# Designing a helical minibinder against a yam lipid-transfer protein

How can a small protein grip a greasy helix while also satisfying the charges along its edges? That was the problem posed by this site on the non-specific lipid-transfer protein of Dioscorea cayennensis subsp. rotundata, where a leucine-rich stretch lay among lysines, threonines and a glutamate.

Target sequence: MKTNIVTTKTTICTLLLLLLFSTSLHLSSAAATVTCNTITTEAAPCLGFITGKVPRPPAACCTGLKQIVKSGTTVTARRAICQCMKNAIKEFPGVKEKFLSQLPKACHVSVSFPISSHTNCNKVH

Starting binder, 89 residues: NLKKMSKKEKRKDIKDIRELEALVNAVYRFRKRQLREILRAVRKNVKSRRERRREEREVRRALRIAYAIYRIAMRRLLNKLIEVLAAPN

All structures and outcomes described here came from computation, and none was measured in an experiment.

The binder's first helix lay along target Ile5, Ile12, Leu16 and Leu20 and reached Phe92 and Pro93. Its second helix covered target Leu15, Leu18 and Leu19. Each variant was built from, and compared with, the current lead, which at first was the starting design.

## 1. E83F

E83F left predicted binding about the same. Binder Glu83, on the second helix, had no lasting contact with the target, whereas phenylalanine rested against target Thr3. That peripheral contact apparently added little, and the substitution was not kept.

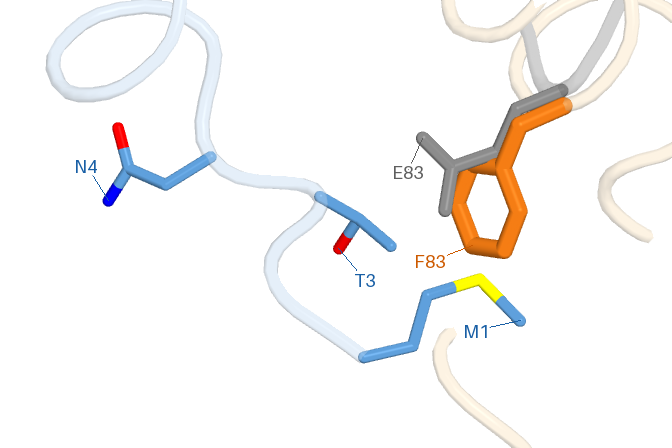
E83F near target Met1, Thr3 and Asn4, with the old side chain gray, the new one orange and target residues blue. Dashes in these pictures mark polar contacts in a single prediction; the text goes by what most predictions agree on, which may be fewer bonds.

## 2. L23F/F30Y

With L23F/F30Y, the binder was far less likely to bind, by the model. On the first helix, Leu23 had touched target Leu16 and Leu47, while Phe30 had nestled among target Leu20, Asn37, Thr40, Thr41, Glu91 and Phe92. The variant could not be placed reliably. A larger side chain or an added hydroxyl may have crowded these spaces, but neither substitution could be blamed alone.

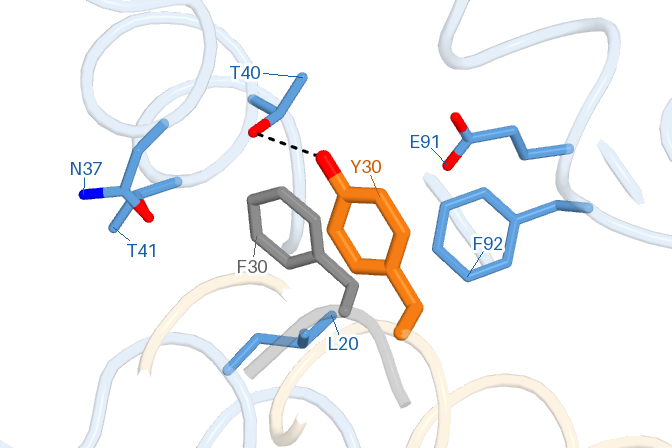
F30Y with target Leu20, Thr40, Thr41 and Phe92.

## 3. D13W/E19Q

D13W/E19Q brought a large predicted loss. On the first helix, Trp13 kept aspartate's contact with target Ile5 and added Asn4, while Gln19 replaced a salt bridge to target Lys53 with a hydrogen bond. Binder Phe30 also lost target Thr41. Either the missing charge or the bulky indole could have been responsible, and the pair was dropped.

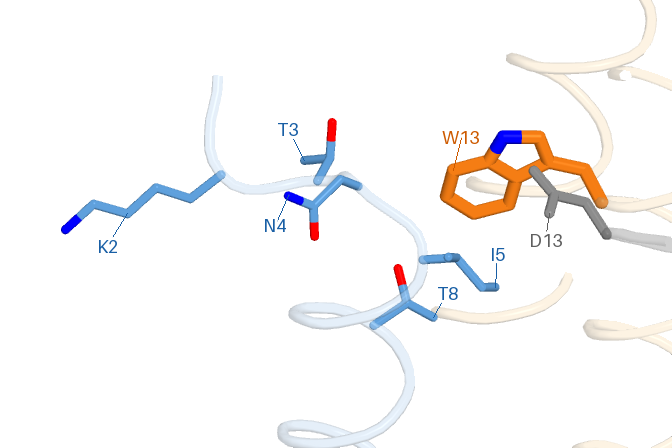
D13W beside target Asn4, Ile5 and Thr8.

## 4. I65T

I65T made no appreciable difference to predicted binding. Isoleucine on the second helix had leaned on target Thr23, and the smaller, polar threonine only grazed Ser22 and Thr23. The hydrophobic contact seemed dispensable, but the current lead stayed unchanged.

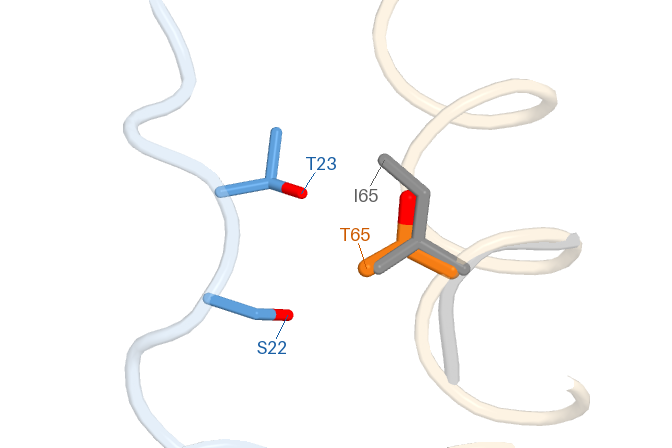
I65T next to target Ser22 and Thr23.

## 5. R54S/A73E

Predicted binding was weaker for R54S/A73E, both on the second helix. Serine lost arginine's hydrogen bond to the backbone of target His26. Glu73 touched target Ile12 as well as alanine's partner Leu15, while binder Val24 and Ile72 lost target Leu16 and Leu15, respectively. A carboxylate among hydrophobic side chains was a plausible cost, though inseparable from the lost hydrogen bond.

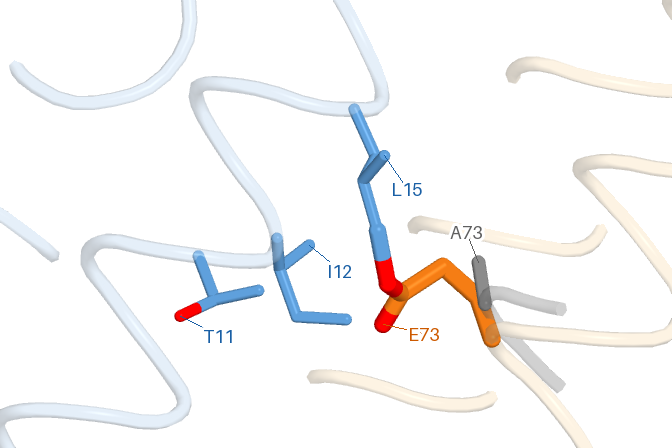
A73E among target Thr11, Ile12 and Leu15.

## 6. I38K

I38K produced a predicted gain and became the current lead. Isoleucine on the first helix had merely brushed target Leu25 and Leu27, and lysine made no persistent contact, so its own contacts did not explain the result. Elsewhere, binder Leu23 gained target Thr51 and binder Tyr28 gained Leu19, while binder Lys80 lost Ile5. Lysine may have suited a largely exposed position or shifted the helix a little.

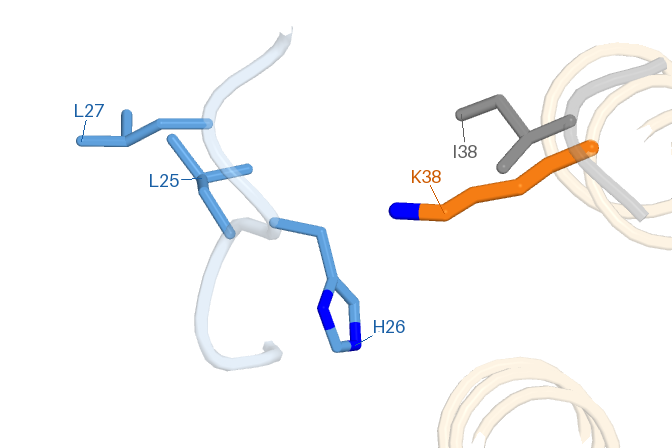
I38K near target Leu25, His26 and Leu27.

## 7. E83F

On the new lead, E83F was predicted to bind about as well. Glutamate had skimmed target Lys2 and Thr3, and phenylalanine settled against Met1. The ring's changed partner suggested that the target's tip offered no defined pocket, and it was not retained.

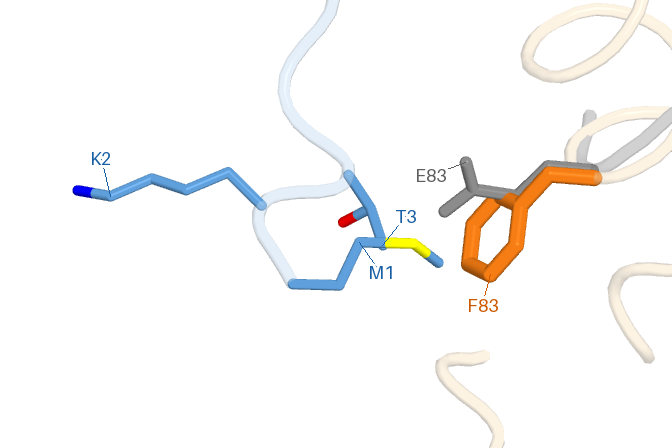
E83F with target Met1, Lys2 and Thr3.

## 8. A22I/R33D

A22I/R33D was far less likely to bind, by the model, and yielded no dependable arrangement of the complex. On the first helix, Ala22 had sat against target Pro93, and Arg33 had formed a salt bridge with target Glu91. Isoleucine may have been too large, and aspartate would be expected to repel Glu91, but their effects were not separated.

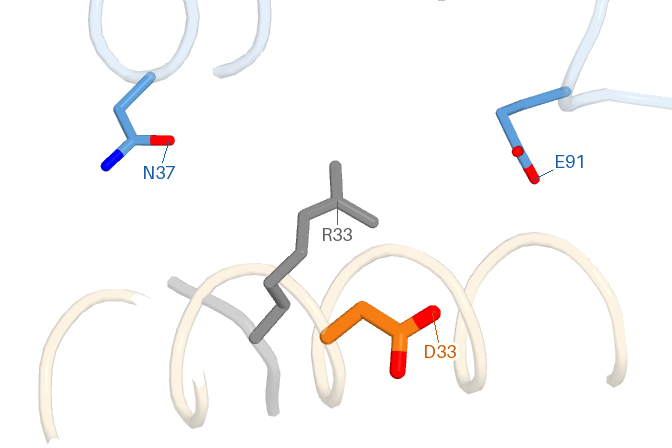
R33D beside target Asn37 and Glu91.

## 9. K38L

K38L was predicted to bind more weakly, so lysine stayed. Leucine made a contact with target Leu27 that lysine had lacked, but binder Tyr28 lost target Leu19. Lysine had now outperformed both isoleucine and leucine, suggesting that a hydrophobic contact here mattered less than how the rest of the helix sat.

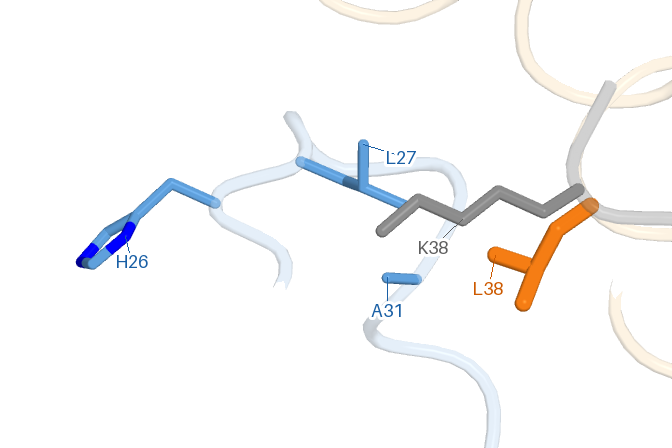
K38L near target His26, Leu27 and Ala31.

## 10. D16E/I65T

Predicted binding was stronger with D16E/I65T, and both substitutions entered the current lead. Asp16, on the first helix, had touched target Ile5 and formed a salt bridge with Lys9. Glutamate, one methylene longer, kept both and also paired with target Lys53. Binder Lys12 no longer lay close to the like charge of target Lys9, and Thr65 gave up target Thr23, only brushing Ser22. Since I65T alone had been neutral earlier, glutamate's reach was the likelier explanation, although D16E was never tested alone.

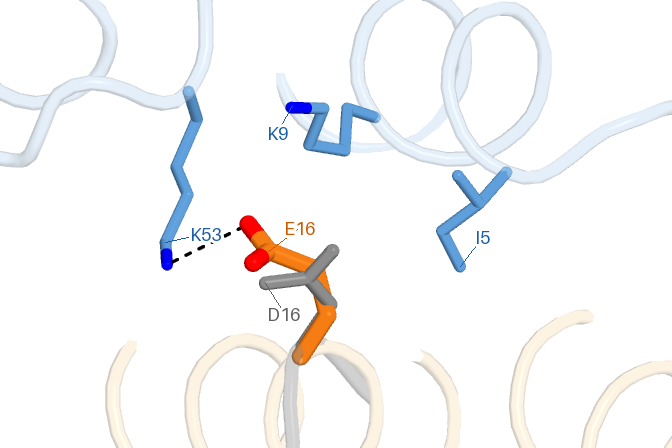
D16E with target Ile5, Lys9 and Lys53.

## 11. Y70F

Y70F gave neither a predicted gain nor a loss and was set aside. Tyrosine on the second helix had no regular target partner, and phenylalanine only just reached target Leu19. The hydroxyl appeared unimportant to the interface.

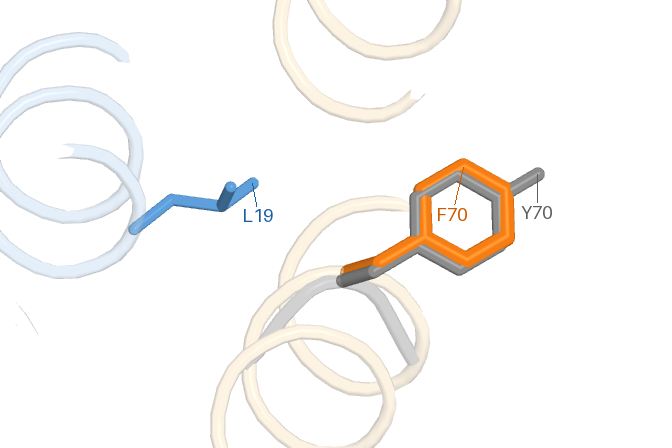
Y70F near target Leu19.

## 12. K12E/V59I

K12E/V59I left predicted binding essentially unchanged and was not adopted. Neither lysine nor glutamate at binder position 12 engaged the target consistently. On the second helix, Val59 had grazed target Leu25, while Ile59 lay against Leu27. Extra contact with this loop again came without benefit.

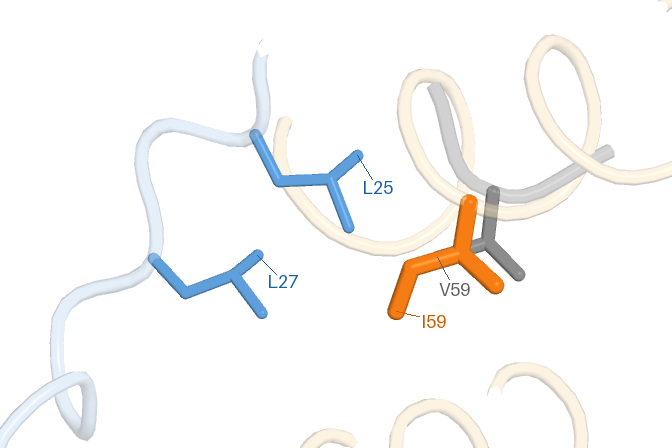
V59I beside target Leu25 and Leu27.

## 13. I72A/E83F

The model rated I72A/E83F about as likely to bind as the current lead, which stood. Shortening Ile72 on the second helix removed most of its contact with target Leu15. Phe83 met target Met1 in place of glutamate's glancing contact with Thr3, and binder Lys80 lost target Thr8. Binder Ile69 and Ala73 may have covered Leu15 well enough.

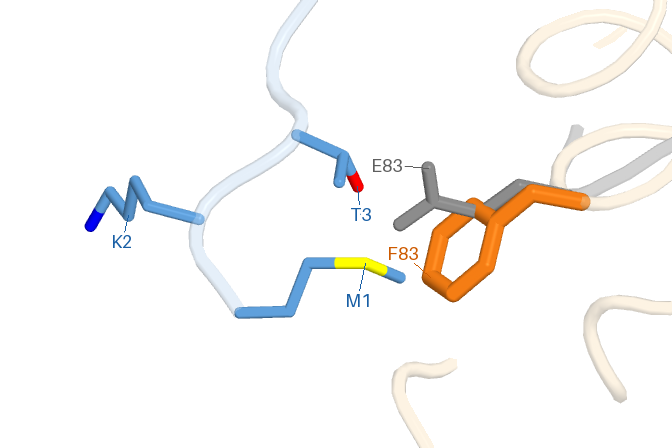
E83F alongside target Met1, Lys2 and Thr3.

## 14. L63M/E83F

Predicted binding held level with L63M/E83F, and neither substitution was carried forward. Position 63 on the second helix stayed clear of the target with either side chain, while Phe83 touched target Thr3 more firmly than glutamate had. Binder Lys80 lost target Thr8, and binder Glu16 lost its salt bridge to target Lys9, hinting that this pairing was not essential.

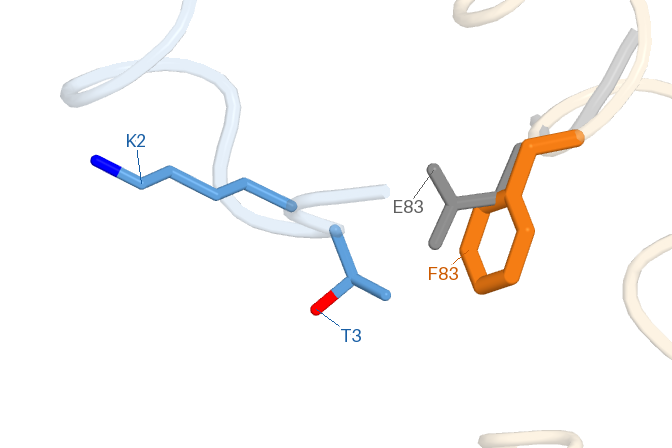
E83F near target Lys2 and Thr3.

## 15. K80R

K80R had no clear effect on predicted binding, and lysine remained. Arginine, on the second helix, preserved the contact with target Thr8 and added Asn4. These neutral partners offered neither basic side chain a salt bridge, perhaps explaining the tie.

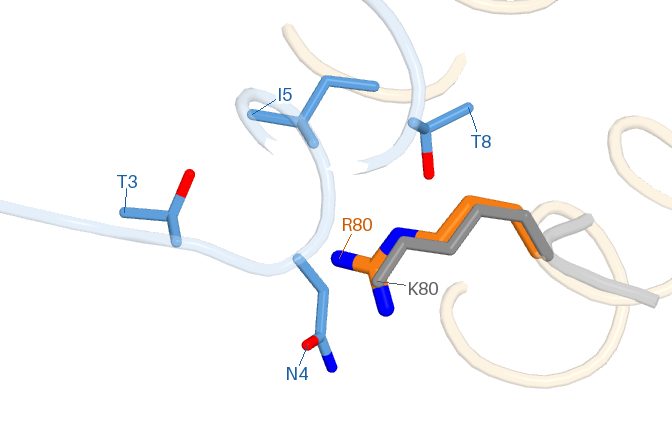
K80R with target Thr3, Asn4, Ile5 and Thr8.

## 16. F30Q

F30Q caused a large predicted loss. Binder Phe30 had filled the space between target Leu20, Thr40, Thr41 and Phe92, and with glutamine the model found no trustworthy placement for the binder. This lone substitution established the position's importance in the model, probably because a flexible, polar amide could not replace a broad nonpolar ring.

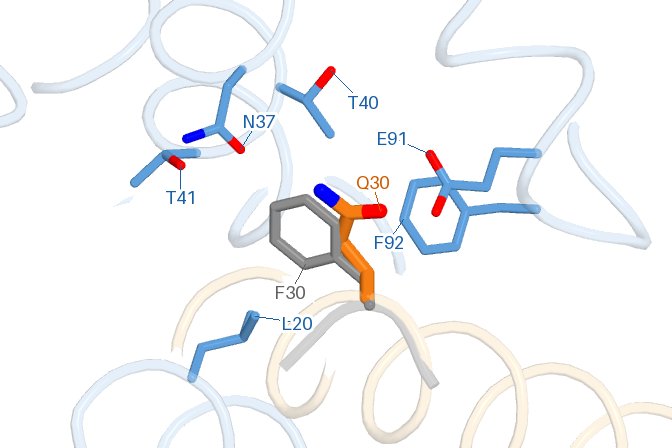
F30Q laid onto the earlier design's pose, among target Leu20, Thr40, Thr41 and Phe92.

## 17. F30V/T65I

F30V/T65I was predicted to bind far more weakly. Valine touched target Glu91 and Phe92 but no longer reached Leu20, Thr40 or Thr41, and binder Leu23 traded target Leu47 for Phe92. Ile65 regained target Thr23. Because isoleucine and threonine had been interchangeable there earlier, an underfilled pocket at position 30 was the more probable cause.

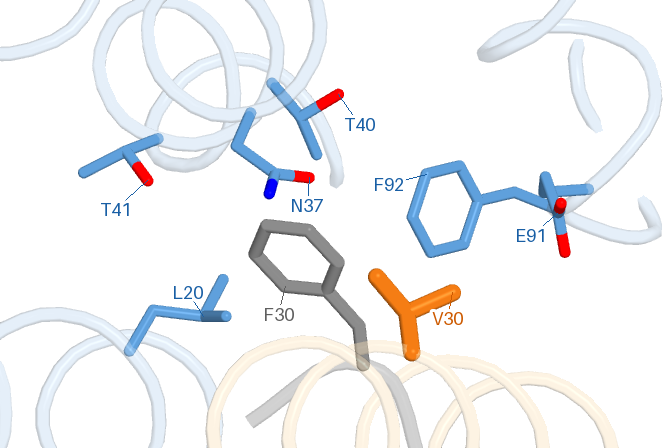
F30V with target Leu20, Thr40, Thr41, Glu91 and Phe92.

## 18. L20I

With L20I, predicted binding was much weaker. Both side chains, on the first helix, touched target Lys9, Ile12 and Lys53, so the contacts did not account for the loss. Isoleucine branches closer to the backbone, which may have spoiled the fit or strained the helix.

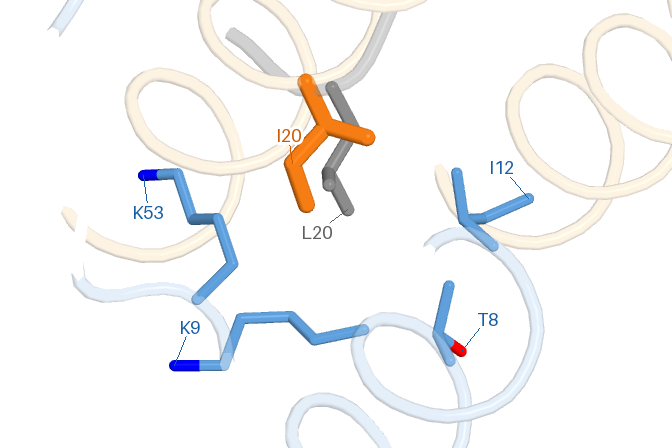
L20I among target Thr8, Lys9, Ile12 and Lys53.

## What this target wants from a binder

The best design was variant 10, carrying D16E/I38K/I65T. It was far more likely to bind than the starting design, by the model, and its interface was predicted with confidence.

Final binder: NLKKMSKKEKRKDIKEIRELEALVNAVYRFRKRQLREKLRAVRKNVKSRRERRREEREVRRALRTAYAIYRIAMRRLLNKLIEVLAAPN

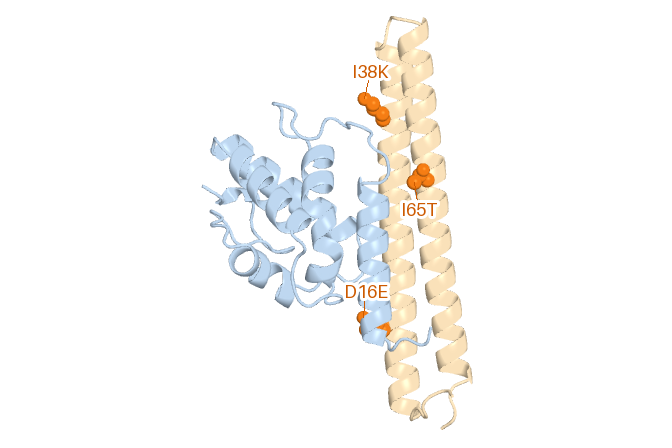
The whole final complex, with the target pale blue, the binder pale orange and side chains that differ from the start as orange spheres.

The predictions favored a closely fitted hydrophobic first helix. The clearest preferences were binder Phe30, between target Leu20, Thr40, Thr41 and Phe92, and binder Leu20, against target Ile12 and two lysines. Binder Leu23, Val24 and Val27 covered target Leu16, while Ile69 and Ala73 covered Leu15, though none was tested singly.

Around this core, the favored design had complementary charges: binder Glu16 reaching target Lys9 and Lys53, Glu19 pairing with Lys53, and Arg33 with target Glu91. Evidence for these came from paired substitutions. At binder position 38, lysine was preferred to isoleucine or leucine.

The predictions argued against shrinking Phe30 or making it polar, and against isoleucine at binder position 20. Less certainly, they disfavored more bulk at 13, 22 or 23, an acid at 33 or 73, and removing the charge at 19 or 54. Added contacts with the target's N-terminal tip or its Leu25–Leu27 loop brought no predicted gain.